User: The target is a RelE/StbE family addiction module toxin from the Parcubacteria group.

Target sequence: MLSVHYHKNFKKQFKRLPKNIQNKFGMKLAAFLSESYSMELNNHSLTGEWRGHRSIDITGDIRAVYKIENETNLLVAIGSHNQLYK

Starting nanobody, numbered sequentially along the chain: QVQLVESGGGLVQAGGSLRLSCAASGRTFSNNILGWFRQAPGKEREFVAVVSLKSGDRDYAHSVKGRFTISRDNAKNTVYLQMNSLKPEDTAVYYCAVLDYRTPVDFEVYWGQGTQVTVSS

Folding the sequences together gives this model.
């Protein structure tokens, strides 16, 4: 089982999302806990200001950004592509 | 507090079908996500399918997409897994799970006891 933690920034952004998007995150988290690099998640490395982080798809536009620290998956941000990758 | 009752497992020939059921009882949550995971001998437990009891949205592991269908009965907090075109590699213990959100980002997973599915060639 993967270990998952939430950064304060992620929690703040998550609480602002519509309830249907929050629900979709939970569904993607189920897949993530089993196989984080699953093709369904479109899990990939980020560049630029997000170097060292990874992205997974929540919806067609909403992404969750995480990094691996001390063998823990730390979720750091969630939002639209435009909000995250200005 | 949440109890999961699984049924429908068994032995089936390759190409056949089975339908699994999982009833969740105890308390009802608007954010409940119910689903199925499976564990084959010597392997880690893997995601199979999930459905949101609130929205009805569904998601599937790549290996089962097009062959398995998850559905729900919200009145009973029950989910079903229709498994078609079964293959020997689908042989596993199938576990029902509830992803229960106590806060927006704090969830717990409750597991059922599992039901054996065996697909013979």
């Amino acid at each position: 089982m993967l270990s998952v933690h939430y950064h304060k920034n992620f929690k703040k952004q998550f609480k602002r999302l519509p309830k249907n998007i929050q629900n979709k995150f939970g569904m993607k988290l189920a897949a993530f806990l089993s196989e984080s690099y699953s093709m369904e998640l479109n899990n990939h490395s980020l560049t630029g200001e997000w170097r060292g982080h990874r992205s997974i798809d929540i919806t067609g536009d909403i992404r969750a950004v995480y990094k691996i620290e001390n063998e823990t998956n730390l979720l750091v941000a969630i939002g639209s592509h435009n909000q995250l990758y200005k | 507090q949440v109890q999961l009752v699984e049924s429908g497992g068994g032995l089936v020939q390759a190409g056949g079908s089975l339908r699994l059921s999982c009833a969740a009882s105890g308390r009802t949550f608007s954010n409940n996500i119910l689903g199925w995971f499976r564990q084959a001998p010597g392997k880690e437990r893997e995601f199979v399918a999930v459905v949101s009891l609130k929205s009805g949205d569904r998601d599937y592991a790549h290996s089962v997409k097009g062959r398995f269908t998850i559905s729900r009965d919200n009145a009973k907090n029950t989910v079903y897994l229709q498994m078609n075109s079964l293959k020997p590699e689908d042989t596993a213990v199938y576990y029902c799970a509830v992803l229960d959100y106590r806060t927006p980002v704090d969830f717990e997973v409750y597991w059922g006891q599992g039901t054996q599915v065996t697909v013979s060639s």

All structures and binding effects here are predictions from modelled interfaces, not measurements.

Is the nanobody with the replacement S55G predicted to bind the target less well than the starting design?

Reply: No, comparable binding is expected. Glycine removes a small hydroxyl side chain from CDR2, but neither design settles into a reliable pose. The starting design remains the template, the best so far, on which each replacement is made.

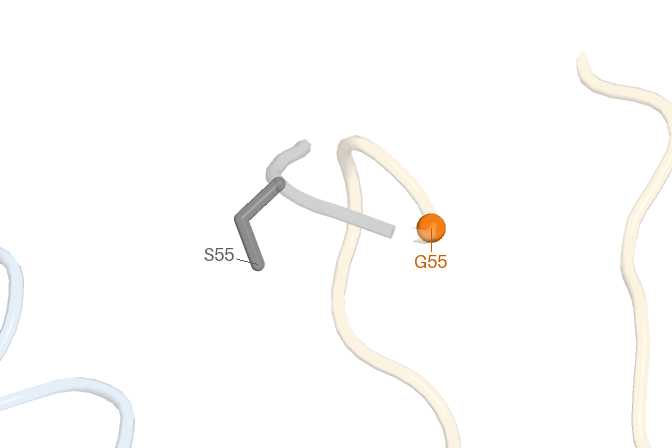
S55G, with the old binder overlaid on the new pose and no target residue near enough to draw; close-ups show old side chains in gray, new ones in orange and target residues in blue. Here and below, any dashes link polar atoms that lie close in one sampled model; the text goes by what most predictions agree on, which may be fewer bonds.

User: Does D57V leave predicted binding better or worse than the template's?

Reply: Worse. Valine replaces a negative charge in CDR2 with a branched hydrocarbon. With both poses uncertain, no particular contact can be blamed.

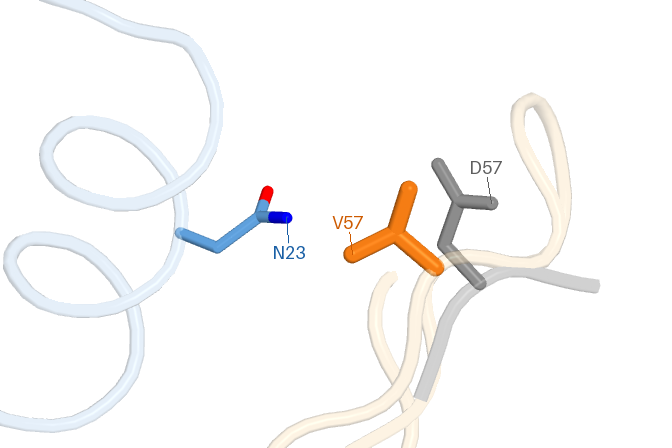
D57V near target N23, with the old binder overlaid on the new pose.

User: Is predicted binding enhanced by D57N?

Reply: No, it is diminished. Asparagine keeps roughly the shape of aspartate without its charge. Two neutral replacements falling short suggest that the charge matters here, though there is still no dependable pose.

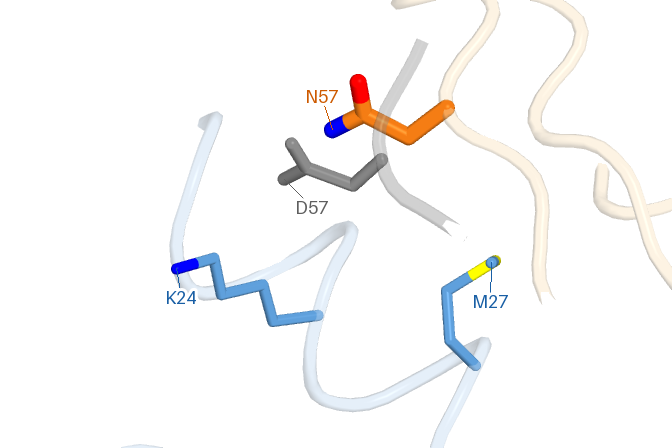
D57N with target K24 and M27.

User: Explain what V51F does to binding.

Reply: It leaves predicted binding about unchanged. This CDR2 position accepts a much larger aromatic side chain, but the nanobody's placement stays unresolved.

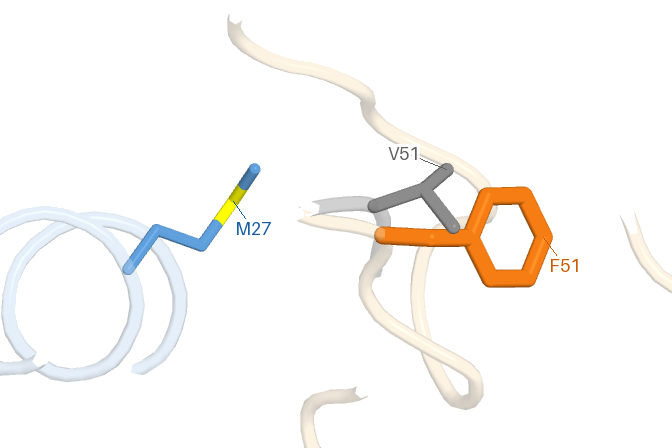
V51F with target M27.

User: Is F107M an upgrade over the template?

Reply: No, it is predicted to be a sideways move. A flexible hydrophobic chain replaces a ring in CDR3, and neither version docks convincingly enough to compare contacts.

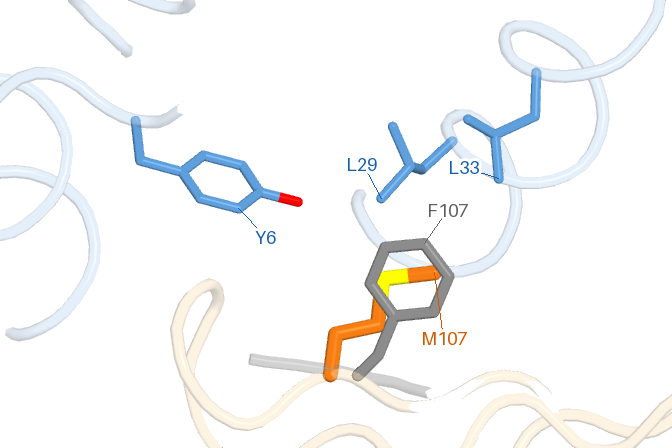
F107M with target Y6, L29 and L33.

User: Is weaker binding expected from S52Y?

Reply: Yes, weaker binding is predicted. Tyrosine is far bulkier than serine and may crowd this part of CDR2, although the uncertain poses cannot confirm that.

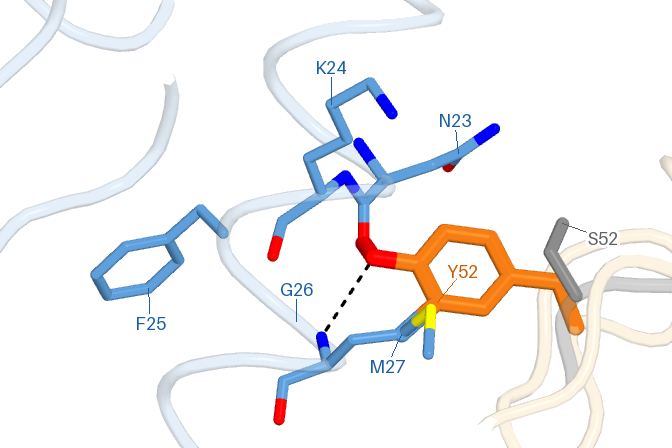
S52Y with target N23, K24, F25, G26 and M27.

User: Tell me whether D59G makes predicted binding better or worse.

Reply: Worse, according to the prediction. Glycine removes an acidic CDR2 side chain and loosens the backbone. Either could matter, and there is no trustworthy pose to tell them apart.

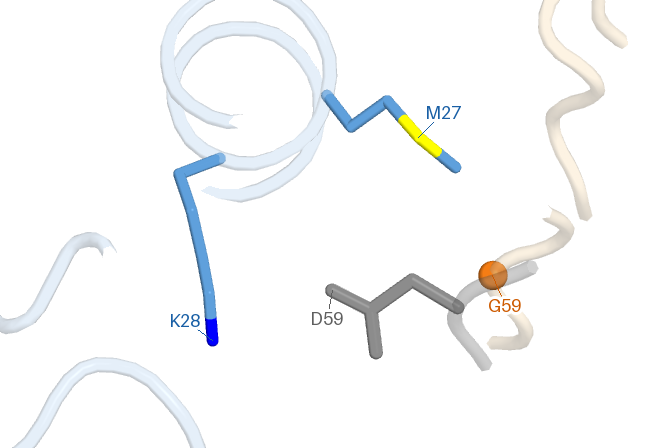
D59G with target M27 and K28.

User: Is V51P expected to enhance binding?

Reply: No, predicted binding falls. Since this position tolerates phenylalanine, the trouble may be proline's constrained backbone and missing amide hydrogen. The pose remains unsettled.

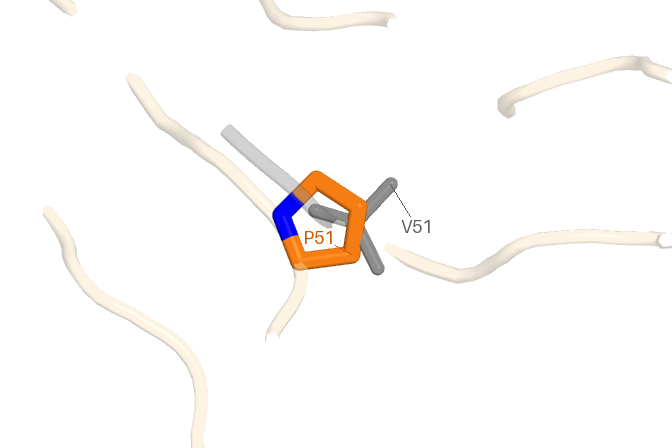
V51P, with the old binder overlaid on the new pose and no target residue near enough to draw.

User: What does D57E do to binding?

Reply: Predicted binding stays about level. A credible pose does appear, with E57 forming a salt bridge to target K24 and resting against M27. Glutamate holds up where valine and asparagine do not, which fits a preference for negative charge. Without a gain, the template keeps D57.

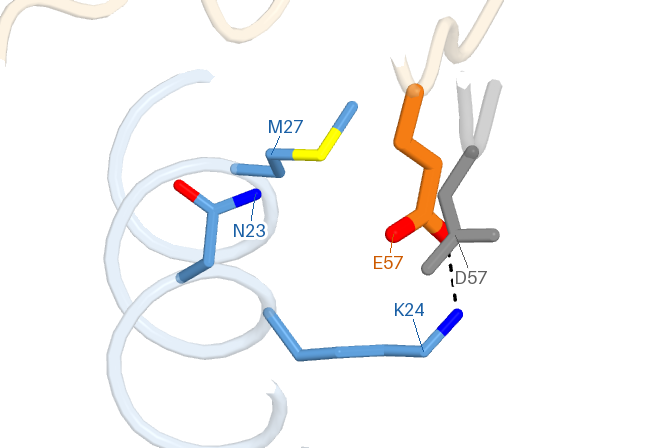
D57E with target N23, K24 and M27.

User: Is R102W an upgrade?

Reply: Yes, a large one in the prediction. The arginine design has no reliable pose, whereas W102 in CDR3 lies against target Y6, K11, F14 and K15. Its broad ring system can cover both aromatic residues and the hydrocarbon stems of the lysines, whose positive charges might repel arginine. This design becomes the template.

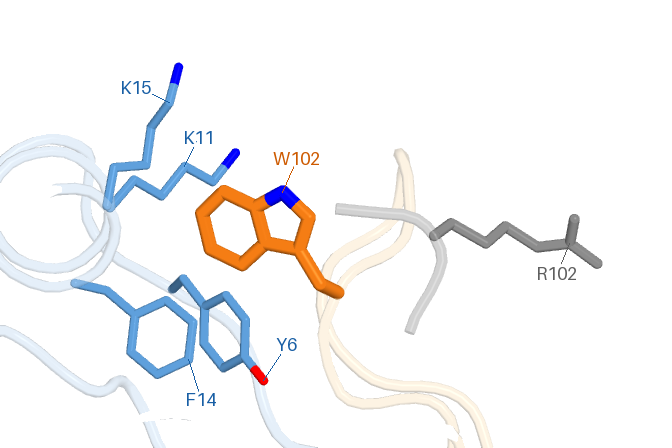
R102W with target Y6, K11, F14 and K15, the old binder overlaid on the new pose.

User: Is W102M predicted to bind less well than this new template?

Reply: Yes, weaker binding is expected. Methionine only grazes target F14 and Q22, giving up the tryptophan's packing. Binder D106 also loses its contact with Y6 and its salt bridge to K11, despite new hydrogen bonds from D106 to H5 and from the P104 backbone to K11. Hydrophobicity alone seems insufficient, and the broad, flat ring probably matters.

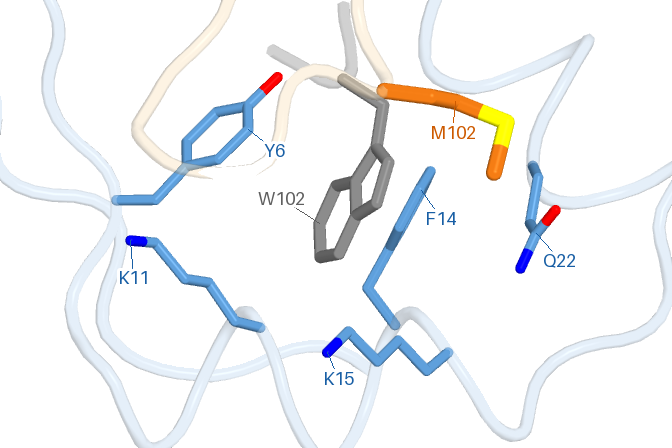
W102M with target Y6, K11, F14, K15 and Q22.

User: Is predicted binding better or worse with Y101E?

Reply: Far worse, as modelled. In CDR3, Y101 makes a backbone hydrogen bond to target Y6 and nestles against F14, Q22, N23, F25 and G26. Glutamate merely brushes Q22 and N23, and neighbouring W102 comes away from Y6, K11 and F14. A smaller, charged side chain apparently cannot fill the site, and the two aromatics may hold the loop in place together.

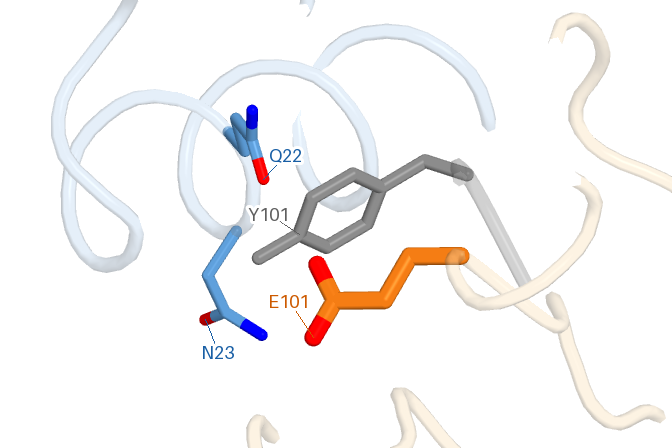
Y101E with target Q22 and N23, the old binder overlaid on the new pose.

User: Is modelled binding enhanced by R58L?

Reply: No, it is predicted to be greatly diminished. Both side chains at this CDR2 position hardly reach target M27, so their own contacts do not explain the drop. Elsewhere, some new contacts form, but binder D57 loses its salt bridge to K24, and W102 and D106 leave Y6. The arginine may support the binding geometry indirectly.

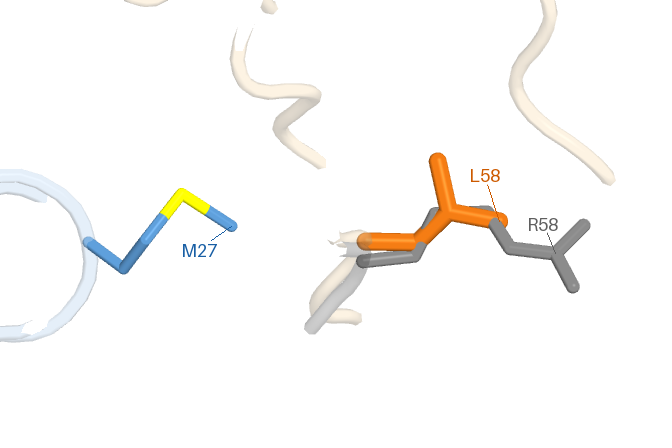
R58L with target M27.

User: Explain the effect of V50L.

Reply: It severely impairs predicted binding. Leucine at this CDR2 position packs against target M27 and A30, just as valine does. However, framework residues F37 and F47 lose contact with A30, F47 now meets S34, and the salt bridge from D57 to K24 disappears. The extra bulk probably pushes a closely fitting surface out of alignment.

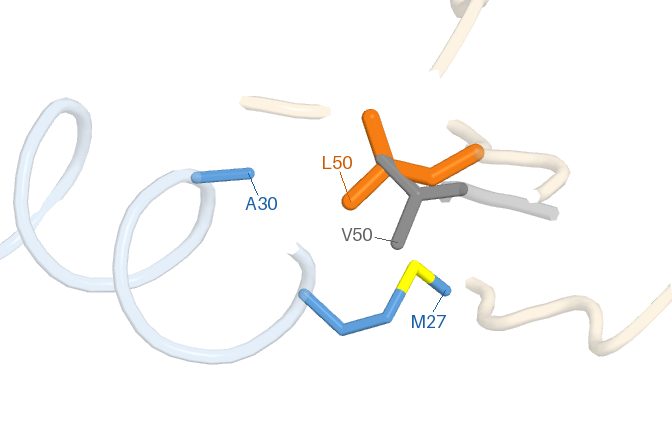
V50L with target M27 and A30.

User: Is I33Q an upgrade over the template?

Reply: No, it is a large predicted downgrade. I33 in CDR1 sits against target G26 and M27. Glutamine keeps those contacts and adds a hydrogen bond to the N23 backbone. Yet binder F37 leaves A30, W102 leaves Y6, and D57 loses its bridge to K24. A longer, polar side chain seems to suit this nonpolar patch poorly, even with the added bond.

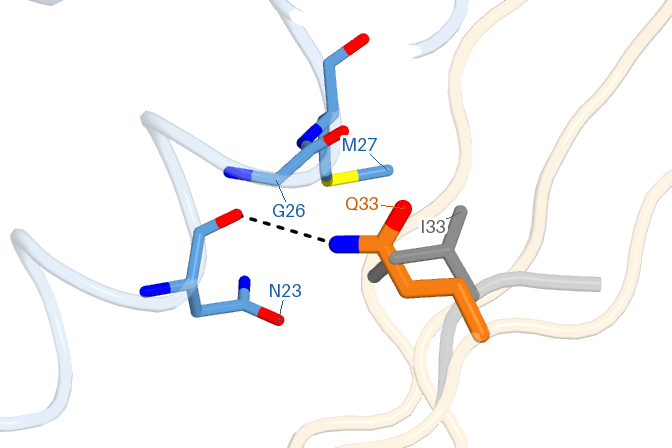
I33Q with target N23, G26 and M27.

User: Would I33T be expected to bind less well than the template?

Reply: Yes, much weaker binding is predicted. Threonine is branched like isoleucine but smaller and polar, and it only skims target G26 and M27. Binder W102 slips from Y6, K11 and F14 toward Q22, and new hydrogen bonds from H62 to E40 and Y101 to N23 do not compensate. Both replacements suggest that position 33 needs a snug hydrophobic fit.

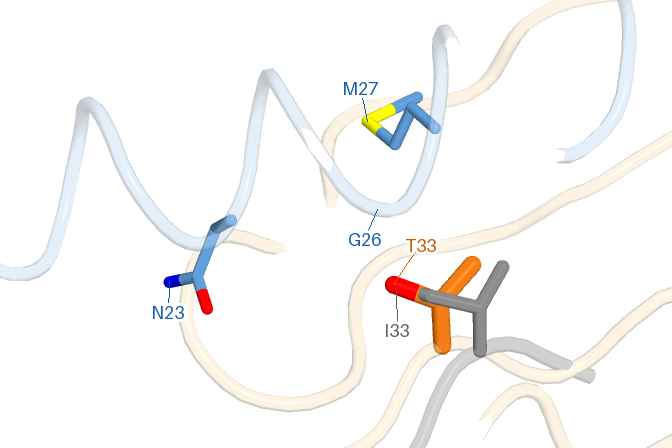
I33T with target N23, G26 and M27.

User: Tell me whether V109I leaves predicted binding better or worse.

Reply: Better, in the prediction. V109 in CDR3 lightly touches target L33, and isoleucine just reaches M1 as well. Binder E44 gains a hydrogen bond to the M1 backbone, Y101 gains one to the N23 backbone, and D57 settles against M27, while R45 leaves M1. With so little direct contact, the benefit may come from a small adjustment across the interface. The replacement is kept.

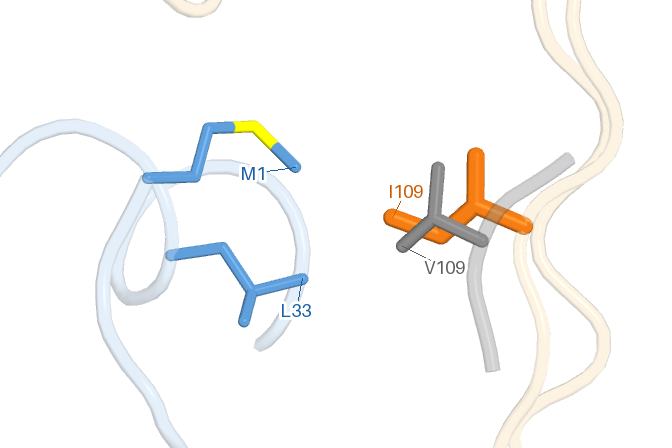
V109I with target M1 and L33.

User: Which design is best overall?

Reply: R102W+V109I, which has a confidently modelled interface and is predicted to bind far better than the starting design.

Its sequence is: QVQLVESGGGLVQAGGSLRLSCAASGRTFSNNILGWFRQAPGKEREFVAVVSLKSGDRDYAHSVKGRFTISRDNAKNTVYLQMNSLKPEDTAVYYCAVLDYWTPVDFEIYWGQGTQVTVSS

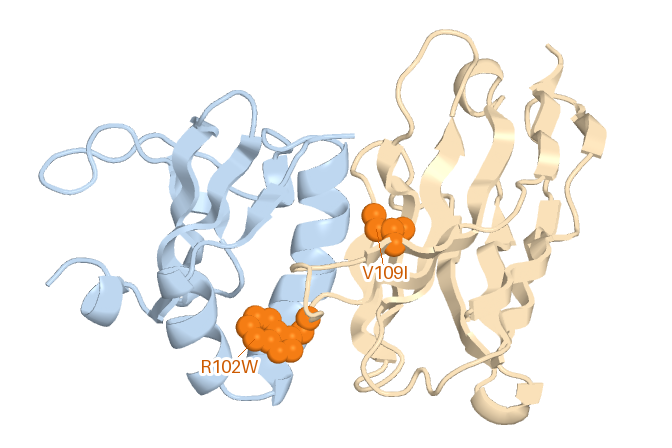
The whole final complex, with the target in pale blue, the binder in pale orange and the side chains that differ from the start as orange spheres.

User: What does this target want from a binder?

Reply: The predictions favor large aromatics at binder positions 101 and 102. Y101 lies against target F14, Q22, N23 and G26, hydrogen bonding to N23 and, through its backbone, to Y6. W102 covers Y6, K11, F14 and K15. Nearby, D106 pairs with K11, and F107 packs against V4, Y6, L29 and L33. At the edge, position 109 does better with isoleucine than valine.

Along the target helix bearing G26, M27 and A30, they favor closely fitted hydrophobic side chains: binder I33 and V50, accompanied by F37, F47 and L99. Polar CDR2 residues border that patch, with S52 hydrogen bonding to N23 and D59 pairing with K28. An acid is preferred at 57, although in the final model D57 rests on M27 without bridging to K24.

The predictions argue against giving up either aromatic at 101 and 102, placing polar residues at 33, enlarging V50 or swapping R58 for leucine. Less securely, because those poses are uncertain, they also disfavor proline at 51, tyrosine at 52 and removing the charge at 57 or 59.